# Editing an antibody Fv against an archaeal eL8-family protein

The target is the ribosomal protein eL8/eL30/eS12/Gadd45 domain-containing protein of a Candidatus Woesearchaeota archaeon.

Target sequence: MKELKSLIEKGQVTVGTDLTLKNLRLGKIEKVLITKNCPADVREEILRFSDEVKIEQIDKTNIELGTICKKPYAISIIGYLKEK

Starting Fv, with heavy (HC) and light (LC) chains each numbered sequentially: VH: EVQLQESGPSLVKPSQTLSLTCSVTGDSISEDRWSWIRKFPGNKLEYMGYIRGIGRRRYHPSLKSRISITRDTSKNQYYLQLNSVTTEDTATYYCASDLESVWGAGTTVTVSS VL: DIVLTQSPATLSVTPGDSVSLSCRASQSVENLLHWYQQKSHESPRLLIKYASTLESGIPSRFSGSGSGTDFTLSINSVETEDFGMYFCQQVHNKVRTFGGGTKLEIK

Predicted structure:
Amino acid sequence: MKELKSLIEKGQVTVGTDLTLKNLRLGKIEKVLITKNCPADVREEILRFSDEVKIEQIDKTNIELGTICKKPYAISIIGYLKEK
Amino acid sequence: EVQLQESGPSLVKPSQTLSLTCSVTGDSISEDRWSWIRKFPGNKLEYMGYIRGIGRRRYHPSLKSRISITRDTSKNQYYLQLNSVTTEDTATYYCASDLESVWGAGTTVTVSS
Amino acid sequence: DIVLTQSPATLSVTPGDSVSLSCRASQSVENLLHWYQQKSHESPRLLIKYASTLESGIPSRFSGSGSGTDFTLSINSVETEDFGMYFCQQVHNKVRTFGGGTKLEIK
């Protein structure tokens, strides 16, 4: 959790909406983090999986999450891949 | 644009297996969630379960020992099988798309000797 | 299982009246609650998703509110085509459940 950068480097998370949704449809995600300002349409897409994965809203904006992930853009969604 | 159509017998004897087919047009069942729901006499609805495009299945716990939901993606059909039926399984059976936004017309199945 | 209790069981109104239908959950379902309409001899029709989001193609006289355990479907100025059954459904956990329904009928 505190070392999200490390998980990104190890390829253990998906960063961003498109990649996270792709892996959700493949059944590879165990948990999703969404930002408090996640766009409503994106939130609805993620909520379609609420019966299969844990969905947690964090007290961060997508700009703040982008900064945490060291990306030059806003990030609304992080997916945690299932253990291998 | 998406349409669902149930088919199967309207009368089944107690202890037999109820088998229904849902034919889907206008979308592929290889993605999303595809559900079976039934409505009892007296307007009580029960969510029976679903199959996802990836093959994952979820069933109502009260039905888990006797329900099976399967699919054939090449025919764009998914199926309900309910074993060991009793008169309490008499209902109108619906198939429905993801979010239950599009429903089939329903098929009434009576379980009677 | 999460039990959804709808009230009233029957609501008799004149076209033009505004009404509210209640759905109460036995435990919190957050905003993961949908509303359906079912007219005689028709399949259920999704009206409201996620407590308050109007489904595409549904008239704006329908609205939803609430979160947690208490939810309301409102119809502003009921029209003759609105009579029928109304069901709430929770989608919070794997065992999805429906309320018992409210019948909206002409007075």
């Amino acid at each position: 959790m505190k070392e999200l950068k490390s998980l990104i480097e190890k390829g253990q998370v998906t960063v961003g909406t498109d990649l996270t949704l792709k892996n959700l449809r493949l059944g590879k995600i165990e948990k999703v983090l969404i930002t408090k300002n996640c766009p409503a349409d994106v939130r609805e897409e993620i909520l379609r999986f609420s019966d299969e994965v844990k969905i947690e809203q964090i007290d961060k904006t997508n700009i703040e999450l982008g900064t945490i992930c060291k990306k030059p853009y806003a990030i609304s969604i992080i997916g945690y891949l299932k253990e291998k | 644009e998406v349409q669902l159509q149930e088919s199967g017998p309207s009368l089944v004897k107690p202890s037999q297996t109820l088998s229904l087919t849902c034919s889907v047009t206008g979308d592929s069942i290889s993605e999303d969630r595809w559900s079976w729901i039934r409505k009892f006499p007296g307007n009580k609805l029960e969510y029976m379960g679903y199959i996802r495009g990836i093959g994952r299945r979820r069933y109502h716990p009260s039905l888990k020992s006797r329900i099976s939901i399967t699919r054939d993606t090449s025919k764009n059909q998914y199926y309900l099988q309910l074993n060991s039926v009793t008169t309490e399984d008499t209902a109108t059976y619906y198939c429905a798309s993801d979010l239950e936004s599009v429903w089939g017309a329903g098929t009434t199945v009576t379980v009677s000797s | 299982d999460i039990v959804l209790t709808q009230s009233p069981a029957t609501l008799s109104v004149t076209p033009g009246d505004s009404v509210s239908l209640s759905c109460r959950a036995s435990q919190s379902v957050e905003n993961l609650l949908h509303w359906y309409q079912q007219k005689s001899h028709e399949s259920p029709r999704l009206l409201i998703k996620y407590a308050s989001t109007l489904e595409s193609g549904i008239p704006s006289r329908f609205s939803g509110s609430g979160s947690g355990t208490d939810f309301t479907l409102s119809i502003n100025s009921v029209e003759t085509e609105d009579f029928g059954m109304y069901f709430c459904q929770q989608v919070h956990n794997k065992v999805r459940t429906f309320g018992g329904g409210t019948k909206l009928e002409i007075k």

All structures and binding effects here are computed, not measured.

## Trial 1: HC p.Arg58Lys and LC p.Thr53Phe

HC Arg58 in CDR-H2 grazes target Asp51 and Glu52, while LC Thr53 in CDR-L2 brushes target Glu44. With both replaced, predicted binding holds about level. Neither new side chain keeps a lasting contact, though HC Arg56 settles against target Gly27. The old contacts were probably too marginal to miss, and the starting design stays.

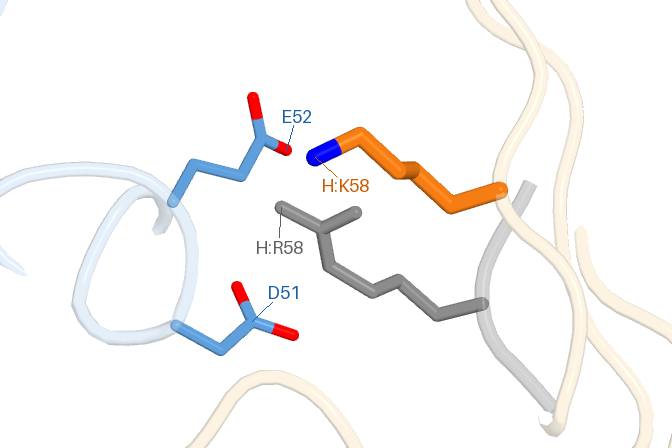
HC p.Arg58Lys by target Asp51 and Glu52, with the old side chain gray, the new one orange and target residues blue. Dashes in these pictures mark polar contacts in a single prediction; the text follows the consensus of the predictions, so the two can differ.

## Trial 2: LC p.Leu32His

LC Leu32 in CDR-L1 rests against target Leu47. Against the best design so far, histidine is predicted to make a poorer binder. The complex cannot be modelled reliably, but a polar ring is plausibly a poor substitute in a leucine-to-leucine contact. Leucine stays.

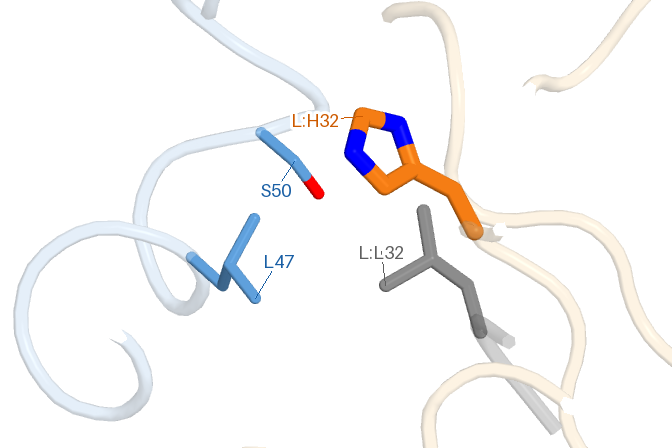
LC p.Leu32His by target Leu47 and Ser50.

## Trial 3: HC p.Arg56Ser and HC p.Asp98Glu

HC Arg56 in CDR-H2 pairs with target Glu52 but sits near the like charge of target Lys82. HC Asp98 in CDR-H3 pairs with target Arg48. For the double edit, predicted binding is lower, and the pose is uncertain. Serine cannot form the arginine's salt bridge, and glutamate may misplace its carboxylate. Either could be responsible, and both are dropped.

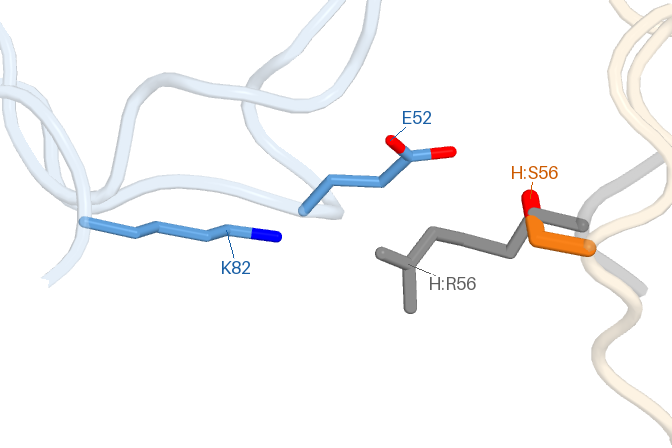
HC p.Arg56Ser, laid onto the earlier design's pose, with target Glu52 and Lys82.

## Trial 4: HC p.Gly53Glu

HC Gly53 in CDR-H2 has no persistent contact with the target. When glutamate replaces it, binding is expected to strengthen greatly. HC Glu53 lies against target Arg25. HC Arg56 now clears target Lys82, touches target Leu26 and hydrogen-bonds to the backbone of target Leu24 and Arg25, while HC Asp98 loses its salt bridge. An acid beside this basic patch probably helps seat the whole loop. The edit is carried forward.

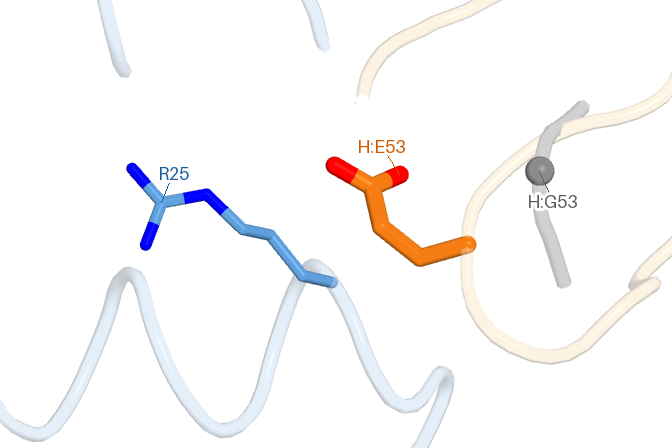
HC p.Gly53Glu by target Arg25.

## Trial 5: HC p.Tyr50Leu

HC Tyr50 in CDR-H2 leans on target Glu52 and hydrogen-bonds to it. Carrying leucine, the Fv is predicted to bind far more weakly than the best design so far. No dependable pose emerges, but leucine lacks both the ring and the hydroxyl, so it presumably cannot hold that carboxylate. Tyrosine stays.

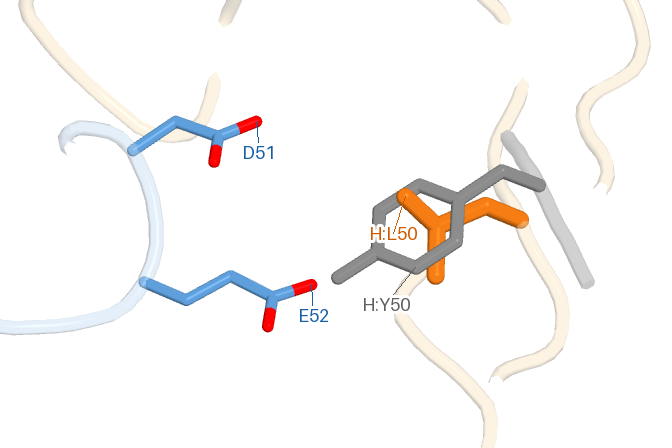
HC p.Tyr50Leu by target Asp51 and Glu52.

## Trial 6: HC p.Glu53Tyr and HC p.Ile54Leu

In CDR-H2, HC Glu53 contacts target Arg25 and HC Ile54 contacts target Leu26. The doubly edited variant is expected to bind much more weakly, and its placement is unresolved. Losing the acid is a plausible cause, though the reshaped side chain at HC position 54 may contribute. Neither edit is kept.

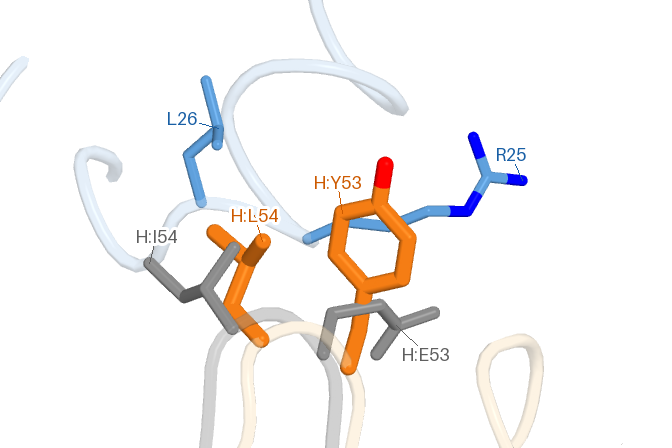
HC p.Glu53Tyr and HC p.Ile54Leu by target Arg25 and Leu26.

## Trial 7: LC p.Leu32Ile

In the current model, LC Leu32 sits against target Ser50. With isoleucine, predicted binding worsens. The new side chain only skims target Leu47 and Ser50, and the return of the salt bridge between HC Asp98 and target Arg48 does not compensate. Shape seems to matter as well as hydrophobicity, so leucine remains.

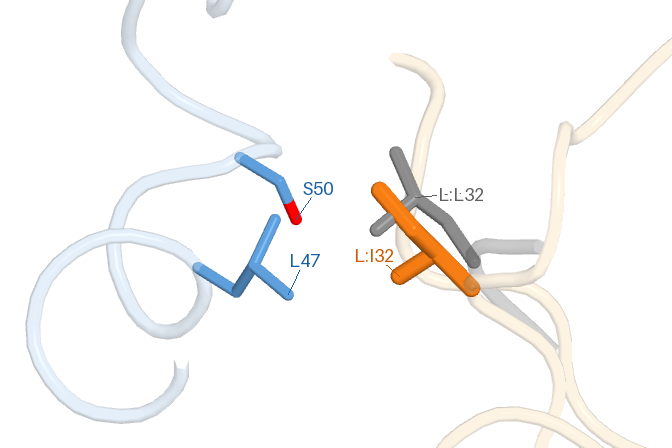
LC p.Leu32Ile by target Leu47 and Ser50.

## Trial 8: LC p.Tyr50Asn

LC Tyr50 in CDR-L2 lies across target Glu44 and Leu47. Asparagine is predicted to leave the Fv a far poorer binder. The pose is too uncertain to read, but a small amide probably cannot cover this helical surface as a ring does. The edit is discarded.

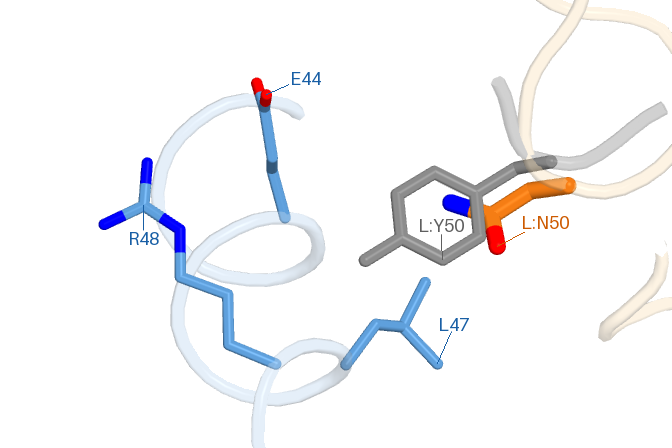
LC p.Tyr50Asn by target Glu44, Leu47 and Arg48.

## Trial 9: HC p.Glu53Lys

This edit reverses the charge of HC Glu53, which lies against target Arg25. For the lysine variant, computed binding is much lower. Lysine finds no stable partner, and HC Arg56 loses its hold on target Leu24, Arg25 and Leu26, ending up near target Lys82 again. Charge repulsion likely unseats the loop, so glutamate stays.

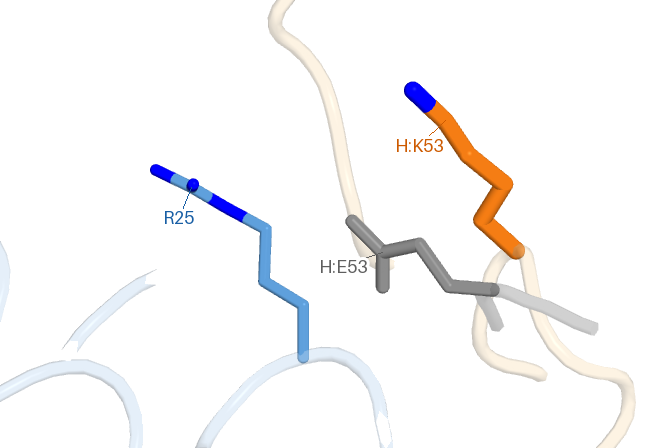
HC p.Glu53Lys by target Arg25.

## Trial 10: HC p.Ile54Tyr

HC Ile54 touches target Leu26. When tyrosine takes its place, binding is expected to strengthen. The ring spans target Arg25 and Leu26, and HC Glu53 now forms a salt bridge with that arginine, although HC Arg33 loses one with target Glu52. The broader side chain probably steadies the arginine beside its acidic partner. This becomes the best design so far.

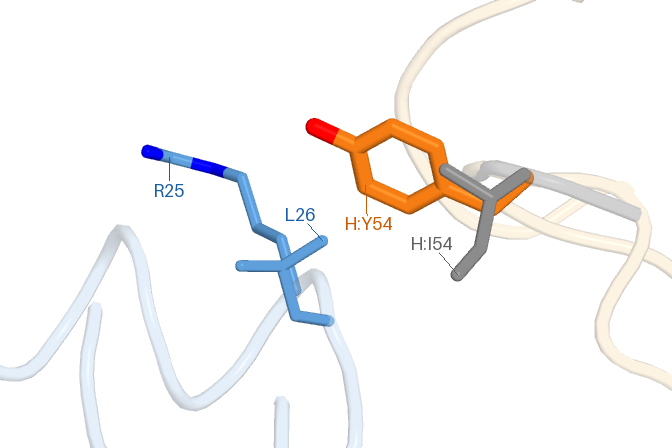
HC p.Ile54Tyr by target Arg25 and Leu26.

## Trial 11: HC p.Tyr50Gln

HC Tyr50 still hydrogen-bonds to target Glu52. Carrying glutamine, the Fv is predicted to be a weaker binder. The amide makes no lasting contact, and HC Arg52 leaves target Phe49. HC Arg33 gives up target Asp51 to lie against target Phe49, near the like charge of target Arg48, which gains a salt bridge to HC Asp32. A hydrogen-bond donor apparently also needs tyrosine's reach and rigidity here. Tyrosine is retained.

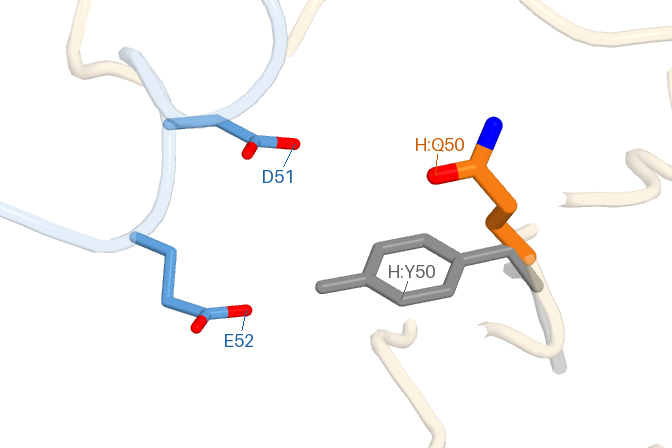
HC p.Tyr50Gln by target Asp51 and Glu52.

## Trial 12: LC p.Leu32Thr

LC Leu32 still rests on target Ser50. The threonine variant is expected to bind more weakly than the best design so far. Like isoleucine, it only brushes target Leu47 and Ser50. Both branch close to the backbone and probably fill this space less well than leucine, which stays.

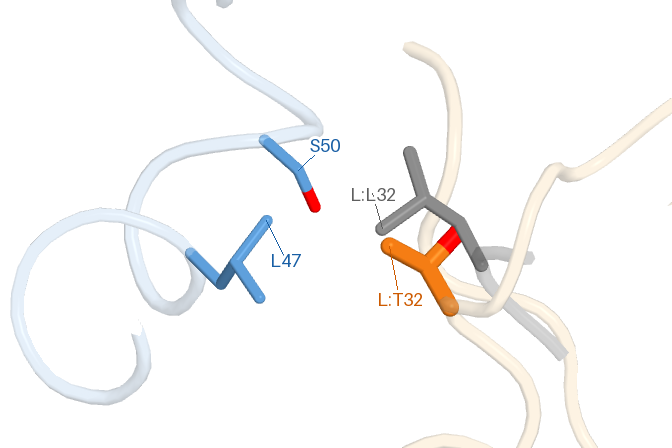
LC p.Leu32Thr by target Leu47 and Ser50.

## Trial 13: HC p.Leu99Tyr and LC p.Lys94Phe

HC Leu99 in CDR-H3 lies against target Arg48, and LC Lys94 in CDR-L3 grazes target Asp51. With both replaced, predicted binding improves. HC Tyr99 keeps the contact with target Arg48 and adds a hydrogen bond, while LC Phe94 presses against target Asp51. HC Arg33 trades its hydrogen bond to the backbone of target Arg48 for a salt bridge with target Glu52. HC Tyr50 and LC Lys49 close in on target Glu52 and Glu44, respectively. Either ring could explain the gain, and both are carried forward.

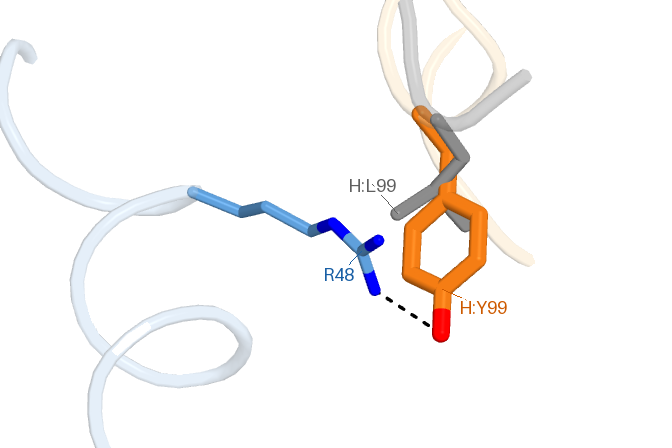
HC p.Leu99Tyr by target Arg48.

## Trial 14: HC p.Arg58Ser and LC p.Arg96His

HC Arg58 now hydrogen-bonds to the backbone of target Asp51, and LC Arg96 in CDR-L3 forms a salt bridge with its side chain. Together, the edits are predicted to make a much poorer binder. Serine loses contact, histidine still touches the aspartate but offers a hydrogen bond in place of the ion pair, and HC Tyr50 loosens against target Glu52. Removing two positive charges from this acidic patch probably hurts, though their shares cannot be separated. Both arginines stay.

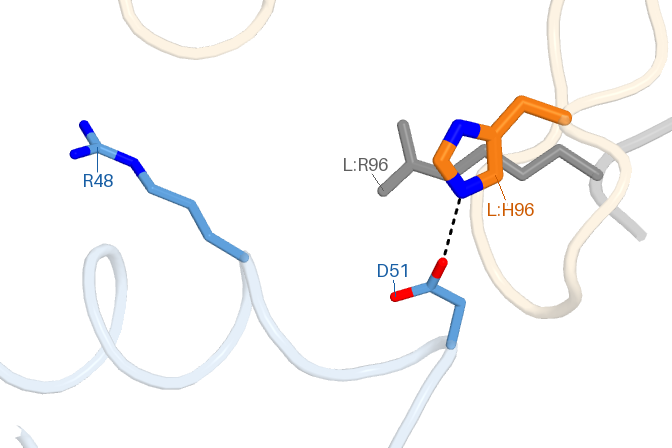
LC p.Arg96His by target Arg48 and Asp51.

## Trial 15: HC p.Tyr50Asn and LC p.Val91Asn

HC Tyr50 holds target Glu52, while the backbone of LC Val91 in CDR-L3 hydrogen-bonds to target Ser50 and to the backbone of target Asp51. For the double edit, computed binding is far lower. HC Asn50 loses contact, and LC Asn91 keeps only the bond to the serine. LC Phe94 and LC Arg96 fit less closely against target Asp51, as does LC Lys49 against target Glu44, though HC Arg33 regains its backbone bond to target Arg48. Earlier trials make the lost tyrosine a likely cause, without clearing the other edit. Both are dropped.

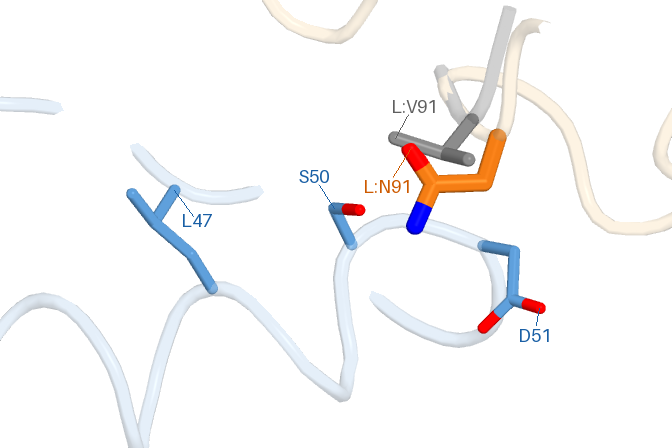
LC p.Val91Asn by target Leu47, Ser50 and Asp51.

## What this target wants from a binder

The best design overall comes from trial 13 and carries HC p.Gly53Glu, HC p.Ile54Tyr, HC p.Leu99Tyr and LC p.Lys94Phe. Its interface is modelled with confidence, and it is predicted to bind far better than the start.

Final sequence: VH: EVQLQESGPSLVKPSQTLSLTCSVTGDSISEDRWSWIRKFPGNKLEYMGYIREYGRRRYHPSLKSRISITRDTSKNQYYLQLNSVTTEDTATYYCASDYESVWGAGTTVTVSS VL: DIVLTQSPATLSVTPGDSVSLSCRASQSVENLLHWYQQKSHESPRLLIKYASTLESGIPSRFSGSGSGTDFTLSINSVETEDFGMYFCQQVHNFVRTFGGGTKLEIK

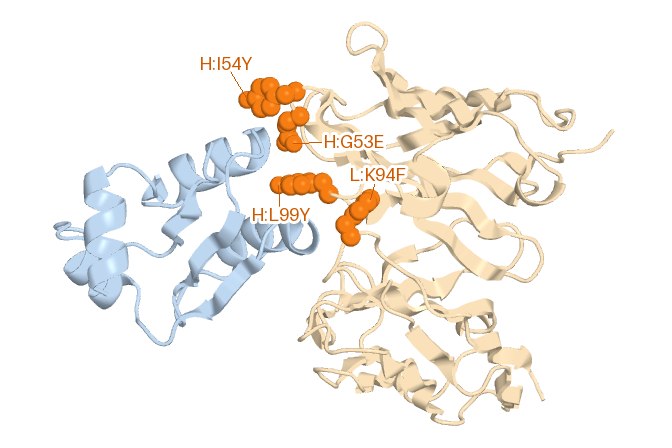
The final complex, with the target pale blue, the binder pale orange and side chains that differ from the start as orange spheres.

At target Leu24 to Gly27, the predictions favor an acid at HC position 53, a broad aromatic at HC position 54 and the long reach of HC Arg56 to the backbone.

Around target Asp51 and Glu52, they favor positive charge from HC Arg33, HC Arg52, HC Arg56 and LC Arg96, supported by hydrogen bonds from HC Tyr50, HC Arg58 and the backbone of LC Val91.

Along target Glu44 to Ser50, they favor the ring of LC Tyr50 and the shape of LC Leu32, with framework LC Lys49 pairing with the glutamate. Aromatics at HC position 99 and LC position 94 are favored as a pair.

They argue against positive charge at HC position 53, smaller replacements for either chain's Tyr50, polar or beta-branched residues at LC position 32, and stripping arginines from around the target's acidic pair.